# Fitting a nanobody to a GGDEF domain

A tyrosine on a beta strand was the landmark of this site, with a charged loop just before it and a helix alongside. The target was a GGDEF domain-containing protein from Anaeromicrobium sediminis, and the binder was a nanobody. Nothing was measured: all structures and binding effects here were computed.

Target sequence: MKKINDTYGHQVDDQVIIKISKLLTDICRETDYVGRYGGEEFLVVLTDNNEDGAKNFSERFRREVENLDFGLPTQVTVSGGVKTYENESAEEMIKLADGALYEAKERGRNCIISA

Starting nanobody: QVQLVESGGGPVEAGGSLRLSCAASGRTSGILPMAWFRQAPGKEREFLSVLRTWDDKPSIADSVKGRFTMSRDPAKITVYLQMNGLKPEDTAVYYCAASTMFNRRRLRSPGLYSDWGQGTQVTVSS

Modelled complex:
Amino acid sequence: MKKINDTYGHQVDDQVIIKISKLLTDICRETDYVGRYGGEEFLVVLTDNNEDGAKNFSERFRREVENLDFGLPTQVTVSGGVKTYENESAEEMIKLADGALYEAKERGRNCIISA
Amino acid sequence: QVQLVESGGGPVEAGGSLRLSCAASGRTSGILPMAWFRQAPGKEREFLSVLRTWDDKPSIADSVKGRFTMSRDPAKITVYLQMNGLKPEDTAVYYCAASTMFNRRRLRSPGLYSDWGQGTQVTVSS
């Protein structure tokens, strides 16, 4: 089981969250999980996938959000942390992905960091 | 949390029609799927239909396909279940459900849904 945390680059309204949710669920496979993870964060579990697949998914998602027109005066972006299963518990994987997400925000947002 | 309130249930003669409503309030921006289930006395909850909050193409259970349809109000987080050709075996409590989690394989499973209404009774007399 592989885990990804995503976070928005600015404060959003309900319509932004809806559009991001639609995009995320459209690009996931039928066996993948998308969930809301407190506030404006999402947790995505990419089942039966590897590190390269998780990175490609996350970067595709980031790019598609970056290019999506939300009708706002400022650009909407997402940042993400990615952790691929290497015999960690689910709790450890989420913690590591969250740390990578924090680093993405510190680097100026709109980027994906692998743990 | 999300609060769900069903309405539109009641007694109806066989062959009749009812339209159920489910209004969502609270933290509704996080809702991904919304679904209708029903539970007859002594039976387990039965999946009827599901719709994603941005999509007008519902998935309907085969047992009611052609008689029931699901729709939403595009202006608000409200979903409807239109029930036509009602039969006594449709007598049940009808539940609206919502989730902040999405998985295509589990859309028909009650376990996916974190938020449930109190239910509305539909009673079909012969």
């Amino acid at each position: 089981m592989k885990k990804i945390n995503d976070t928005y680059g600015h404060q959003v309204d309900d319509q932004v969250i809806i559009k991001i949710s639609k995009l995320l669920t459209d690009i996931c496979r039928e066996t993948d999980y998308v969930g809301r993870y407190g506030g404006e964060e999402f947790l995505v579990v990419l089942t039966d996938n590897n590190e390269d697949g998780a990175k490609n998914f996350s970067e595709r998602f980031r790019r598609e959000v970056e290019n999506l027109d939300f009708g706002l005066p400022t650009q909407v972006t997402v940042s993400g942390g990615v952790k691929t299963y290497e015999n960690e518990s689910a709790e450890e994987m989420i913690k590591l992905a969250d740390g990578a997400l924090y680093e993405a925000k510190e680097r100026g947002r709109n980027c994906i960091i692998s743990a | 949390q999300v609060q769900l309130v069903e309405s539109g249930g009641g007694p109806v003669e066989a062959g009749g029609s009812l339209r159920l409503s489910c209004a969502a309030s609270g933290r509704t921006s996080g809702i991904l799927p919304m679904a209708w289930f029903r539970q007859a006395p002594g039976k387990e909850r039965e999946f009827l239909s599901v719709l994603r909050t941005w999509d007008d193409k519902p998935s309907i259970a085969d047992s009611v396909k052609g008689r029931f349809t699901m729709s939403r109000d595009p202006a608000k987080i409200t979903v409807y279940l239109q029930m036509n050709g009602l039969k006594p075996e449709d007598t049940a409590v009808y539940y609206c459900a919502a989730s902040t989690m999405f998985n295509r394989r589990r859309l028909r499973s009650p376990g996916l849904y974190s938020d449930w209404g109190q239910g509305t009774q539909v009673t079909v007399s012969s």

Numbering runs sequentially along each chain and follows no antibody scheme. In the starting model, the binder's CDR3 loop lay along the strand carrying that tyrosine, target Y33, with binder T100 and F102 pairing backbone to backbone with target R36 and V34. CDR2 faced the helix, and CDR1 reached target D14 and V34. Each design was built from and compared with the incumbent, the best design so far.

## Design 1: S29F/K57S

With S29F/K57S in place, predicted binding fell. Binder S29 in CDR1 had hydrogen-bonded to target D14, while K57 in CDR2 had no consistent partner. The variant could not be placed reliably on the target. Trading a small hydroxyl for a bulky ring beside an aspartate was a plausible cause, though the substitutions were not separated.

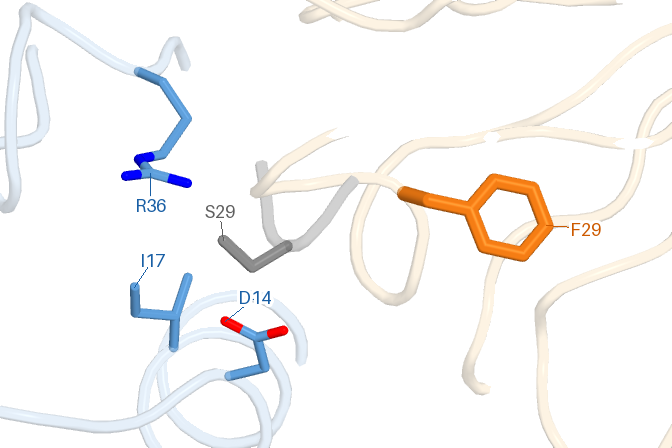
S29F laid onto the earlier pose near target D14, I17 and R36, with the old side chain gray, the new one orange and target residues blue. Throughout, dashed lines are the polar contacts of just the one model drawn; the text follows the consensus of the predictions, so the two can differ.

## Design 2: N103R/R105K

Per the model, N103R/R105K probably lowered affinity a great deal. In CDR3, N103 had hydrogen-bonded to the backbone of target T31 and D32 and rested against Y33, while binder R105 leaned on target T31. No dependable binding mode remained. Asparagine's short amide suits close approach to a backbone, and arginine may simply have been too long.

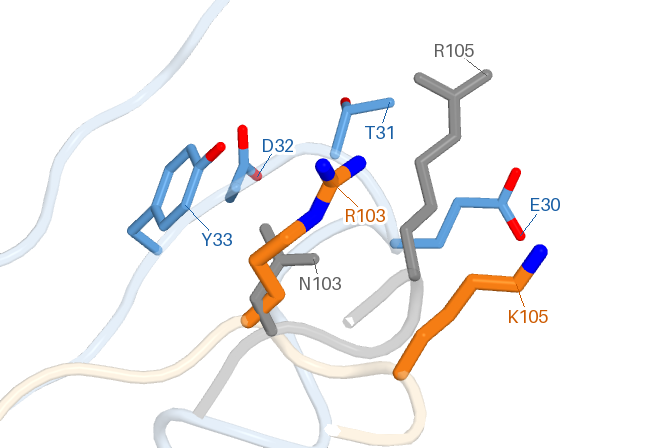
N103R/R105K with target E30, T31, D32 and Y33.

## Design 3: R52K

After R52K, the computed affinity was higher. The CDR2 arginine had only grazed D26 on the target helix, and the lysine held no lasting contact, so the contacts did not explain the gain. R52K was carried forward in the new incumbent.

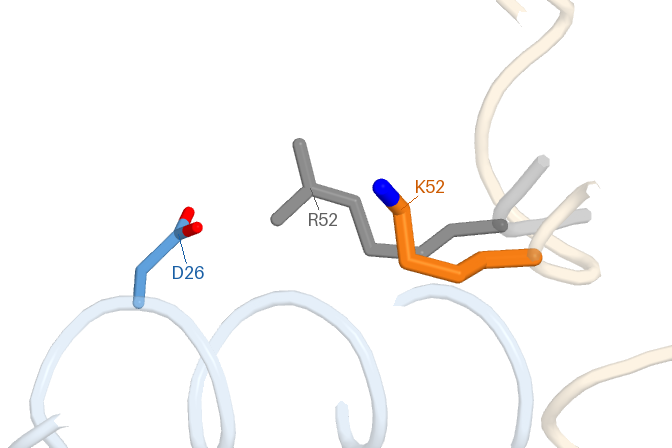
R52K beside target D26.

## Design 4: F102H

The binder received F102H, and the predicted outcome was essentially no change. Like phenylalanine, histidine at this CDR3 position lay against target T25 and kept the backbone pairing with V34. A more polar flat ring apparently served about as well. The incumbent kept F102.

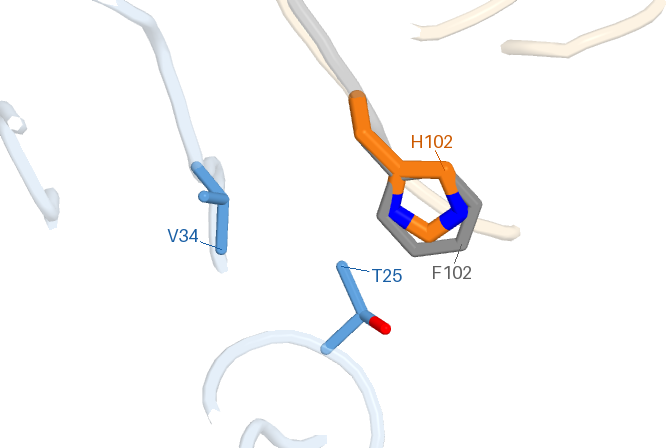
F102H with target T25 and V34.

## Design 5: S29F/K52R

S29F/K52R seemed to diminish modelled affinity sharply. In the incumbent, the backbone of binder S29 hydrogen-bonded to target R36 and binder K52 had no regular partner; the variant's placement was uncertain. This design undid the helpful R52K and again put phenylalanine at position 29, where it may have crowded CDR1. Both substitutions could have contributed.

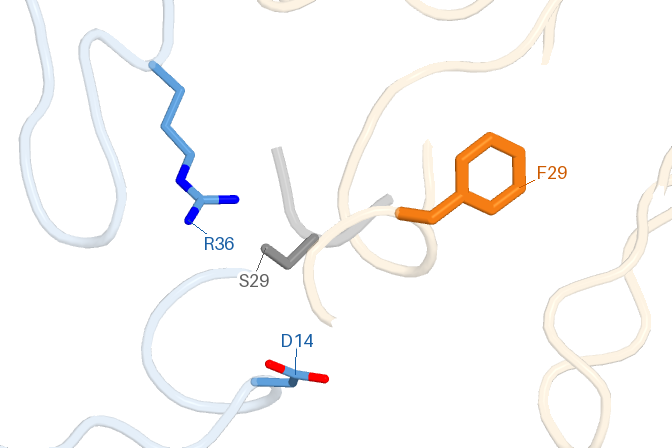
S29F with target D14 and R36.

## Design 6: W54S

Bearing W54S, the binder was predicted to bind with about unchanged strength. The CDR2 tryptophan had covered target S21, K22 and T25, whereas serine only brushed I18 and K22. Binder F102 also gained contact with target C28. The big ring evidently contributed less than its footprint suggested, or the adjustment compensated for its loss. The incumbent stayed.

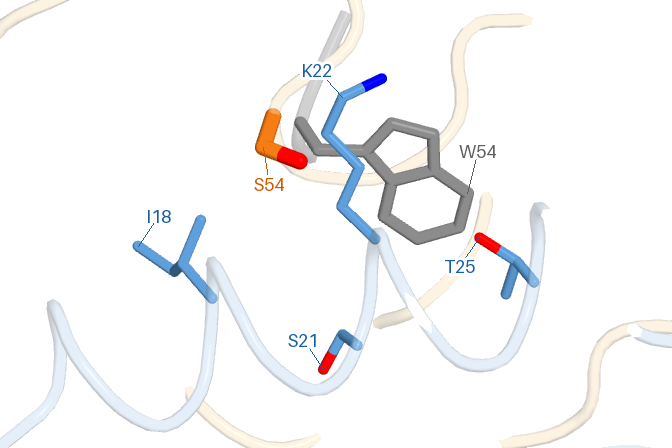
W54S with target I18, S21, K22 and T25.

## Design 7: G30I

With G30I in place, predicted binding stayed about level. The CDR1 glycine had scarcely reached target R36, and isoleucine settled against it. The added contact may have been offset by the cost of putting a branched residue where the loop had a flexible glycine. It was not kept.

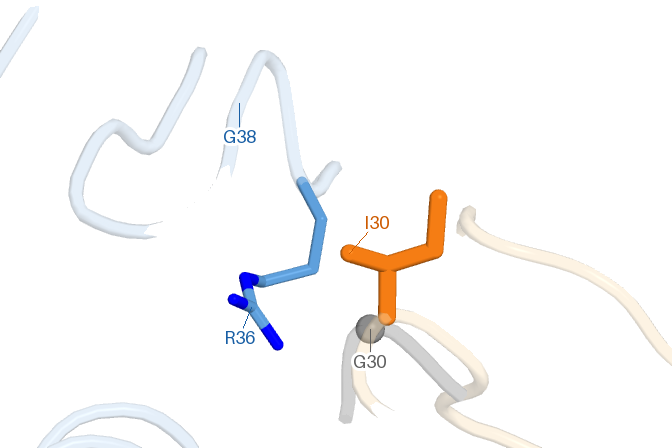
G30I with target R36 and G38.

## Design 8: T53S/F102R

Per the model, T53S/F102R probably cut affinity severely. Binder T53 in CDR2 had made only glancing contact with target I18, while binder F102 had lain against target T25 and paired with V34. The variant had no trustworthy pose. A flexible, charged arginine between helix and strand was the likelier problem, but a cost from T53S could not be excluded.

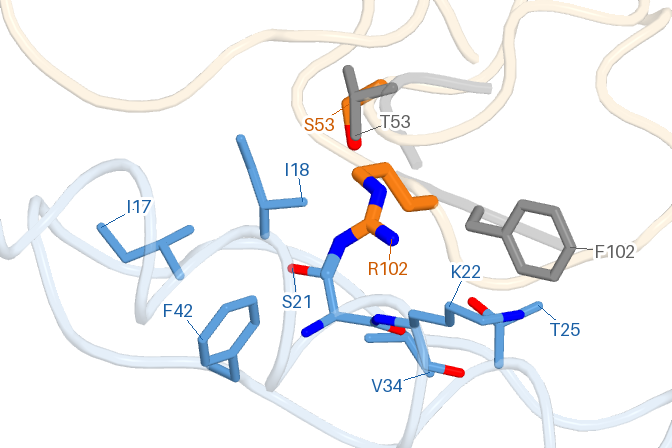
T53S/F102R with target I17, I18, S21, K22, T25, V34 and F42.

## Design 9: W54T

After W54T, the expected affinity was about the same. Threonine retained contact with target S21 and K22 but gave up T25, and binder F102 again reached target C28. Together with W54S, this suggested that position 54 did not need a large aromatic. The incumbent still carried only R52K.

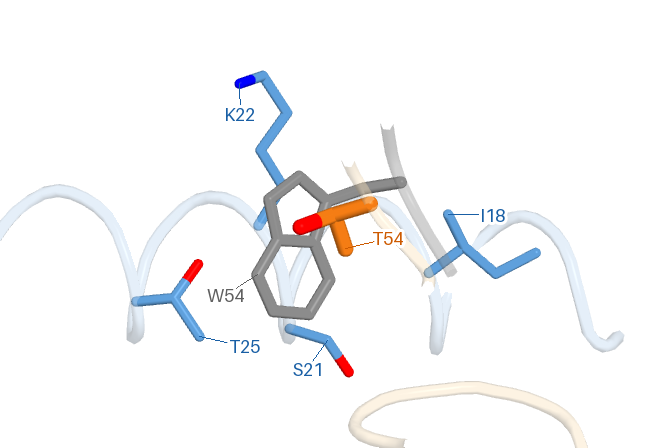
W54T with target I18, S21, K22 and T25.

## Design 10: F102L/R104N

F102L/R104N was introduced into CDR3, and the predicted outcome was a decline. Leucine preserved the backbone pairing with target V34 but lost the contact with T25. Asparagine stayed against target E30 but lacked arginine's hydrogen bond to the T25 backbone. Both shorter side chains thus let go of the helix, which plausibly explained the loss.

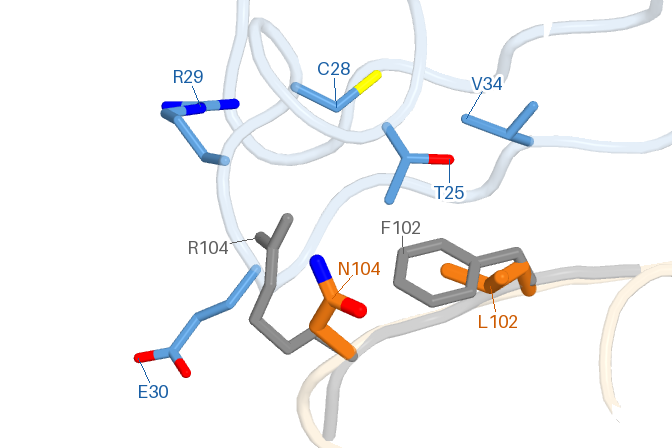
F102L/R104N with target T25, C28, R29, E30 and V34.

## Design 11: R104N/R106E

R104N/R106E seemed to diminish computed affinity. Binder N104 again touched target E30 without bonding to T25. Binder E106 kept the contact with target Y33 and added a hydrogen bond to it. Elsewhere, binder M101 gained target V34 and G35, while binder R105 lost target E30 and T31. Stripping positive charge from CDR3 near the target's acidic E30 and D32 may have outweighed the new contacts.

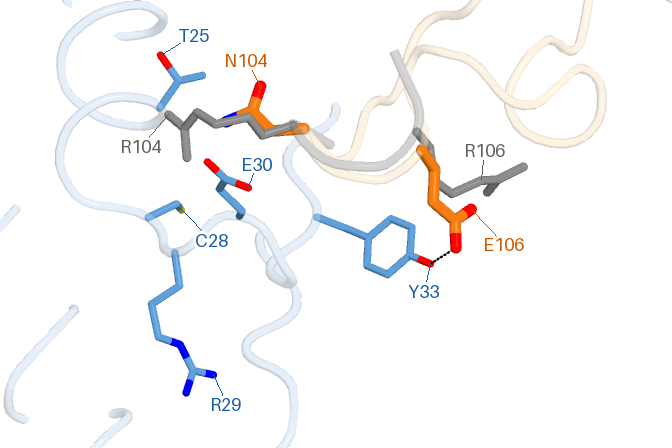
R104N/R106E with target T25, C28, R29, E30 and Y33.

## Design 12: S29Q/N103K

Bearing S29Q/N103K, the binder was predicted to bind far less strongly. Binder S29 had bonded through its backbone to target R36, and binder N103 to the backbone of target T31 and D32. No convincing complex emerged for the variant. As in design 2, a long cation had replaced the compact amide at 103, which was suggestive, though neither design changed that position alone.

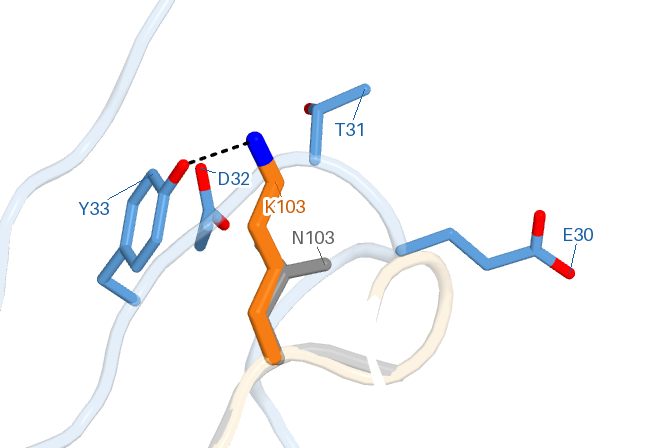
N103K with target E30, T31, D32 and Y33.

## Design 13: R104P

With R104P in place, predicted binding fell steeply. Arginine had bonded to the target T25 backbone and lain along E30, and the proline variant could not be positioned with confidence. Proline has no charge, cannot donate that hydrogen bond and restricts the backbone, so it may have distorted CDR3 as well as removing an anchor.

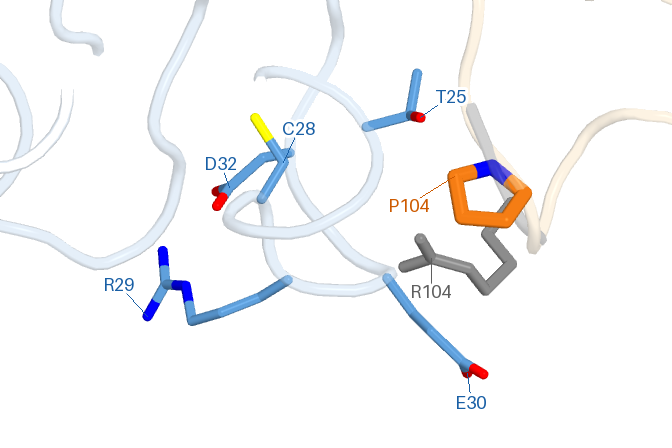
R104P with target T25, C28, R29, E30 and D32.

## Design 14: W54A/M101W

Per the model, W54A/M101W probably boosted affinity by a large margin. In CDR3, M101 had contacted only target Y33, whereas tryptophan spread across Y33, V34, G35 and L43. Glycine has no side chain, so target G35 plausibly left room for a broad ring to lie on the sheet.

In CDR2, alanine kept only the contact with target K22, but binder K52 gained a hydrogen bond to target T25 and a salt bridge with D26. Binder L32 also reached target G35. Since smaller residues at 54 had been neutral, W101 looked like the main contributor, but it was never tested alone, and A54 may have let CDR2 approach the helix. Both substitutions joined R52K in the new incumbent.

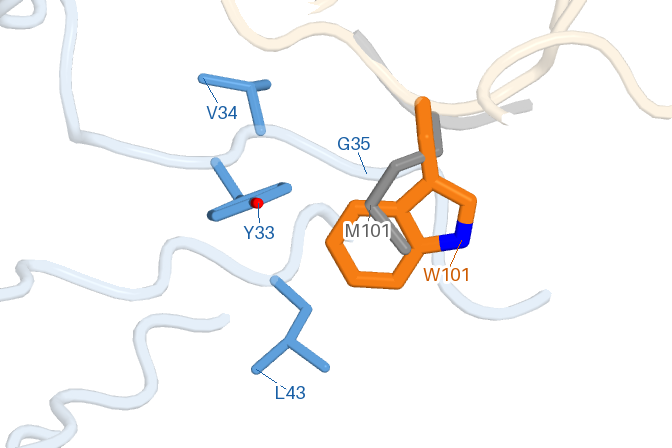
M101W with target Y33, V34, G35 and L43.

## Design 15: G30F/W101Y

After G30F/W101Y, the modelled affinity was much lower. Tyrosine reached only target Y33, and phenylalanine found no stable partner where glycine had skimmed target R36. The binder shifted: its F102 gained side-chain contact with target V34, but its K52 lost the hydrogen bond to target T25, and its T53 and A54 left target S21 and K22. A smaller ring on the sheet, added bulk in CDR1, or both could have displaced it.

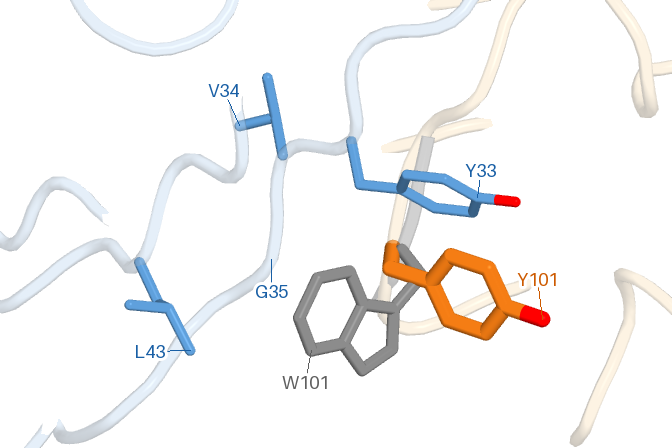
W101Y with target Y33, V34, G35 and L43.

## Design 16: G30I

G30I was made again, now on the incumbent carrying W54A/M101W, and the predicted outcome was a large decline. Glycine had lightly touched target R36, whereas isoleucine met D14 and I18 in a shifted pose. Binder I31 gained target I17, I18 and S21, but binder S29 lost target D14 and R36, and binder L32 lost target V34.

The same substitution had been neutral in design 7. Perhaps the newer interface left CDR1 less room, so that a side chain at 30 could fit only by moving the binder. The incumbent kept glycine.

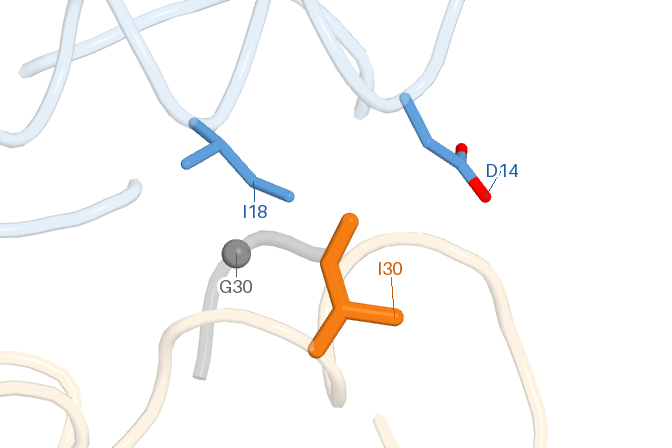
G30I near target D14 and I18, with the old binder laid onto the new pose.

## The best design

The best design overall was design 14, carrying R52K/W54A/M101W. It was predicted to bind far better than the starting nanobody, with moderate confidence in the modelled interface.

Final sequence: QVQLVESGGGPVEAGGSLRLSCAASGRTSGILPMAWFRQAPGKEREFLSVLKTADDKPSIADSVKGRFTMSRDPAKITVYLQMNGLKPEDTAVYYCAASTWFNRRRLRSPGLYSDWGQGTQVTVSS

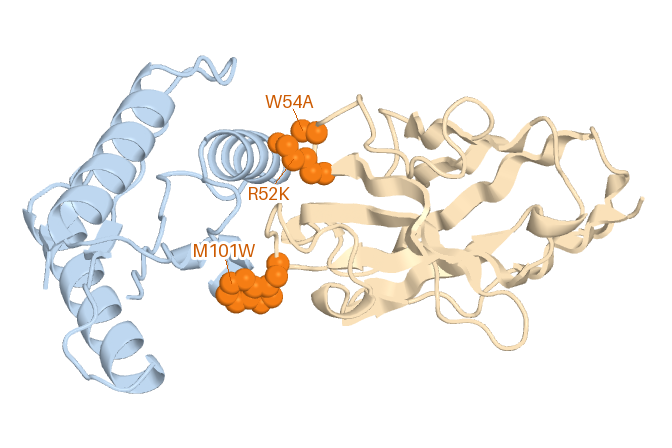
The whole final complex, with the target pale blue, the binder pale orange and the R52K/W54A/M101W side chains as orange spheres.

## What this target wants from a binder

The predictions favored a CDR3 paired with the target strand through the backbones of binder T100 and F102, with tryptophan at 101 covering target Y33, V34, G35 and L43. At 102 they favored a flat ring against target T25, either phenylalanine or histidine. A compact asparagine at 103 and a long, cationic arginine at 104 supplied hydrogen bonds to the target backbone in and beside the acidic loop, supported by binder R105 and R106.

Against the helix, the preferred CDR2 had lysine at 52, which ultimately paired with target D26, while a small residue sufficed at 54. CDR1 did best when it stayed small, with serine at 29 and glycine at 30.

The clearest things to avoid were proline at 104 and, once W54A/M101W was present, isoleucine at 30. Paired substitutions also argued, less directly, against larger residues at 29, tyrosine at 101, arginine or leucine at 102, long cations at 103, and loss of positive charge at 104 and 106.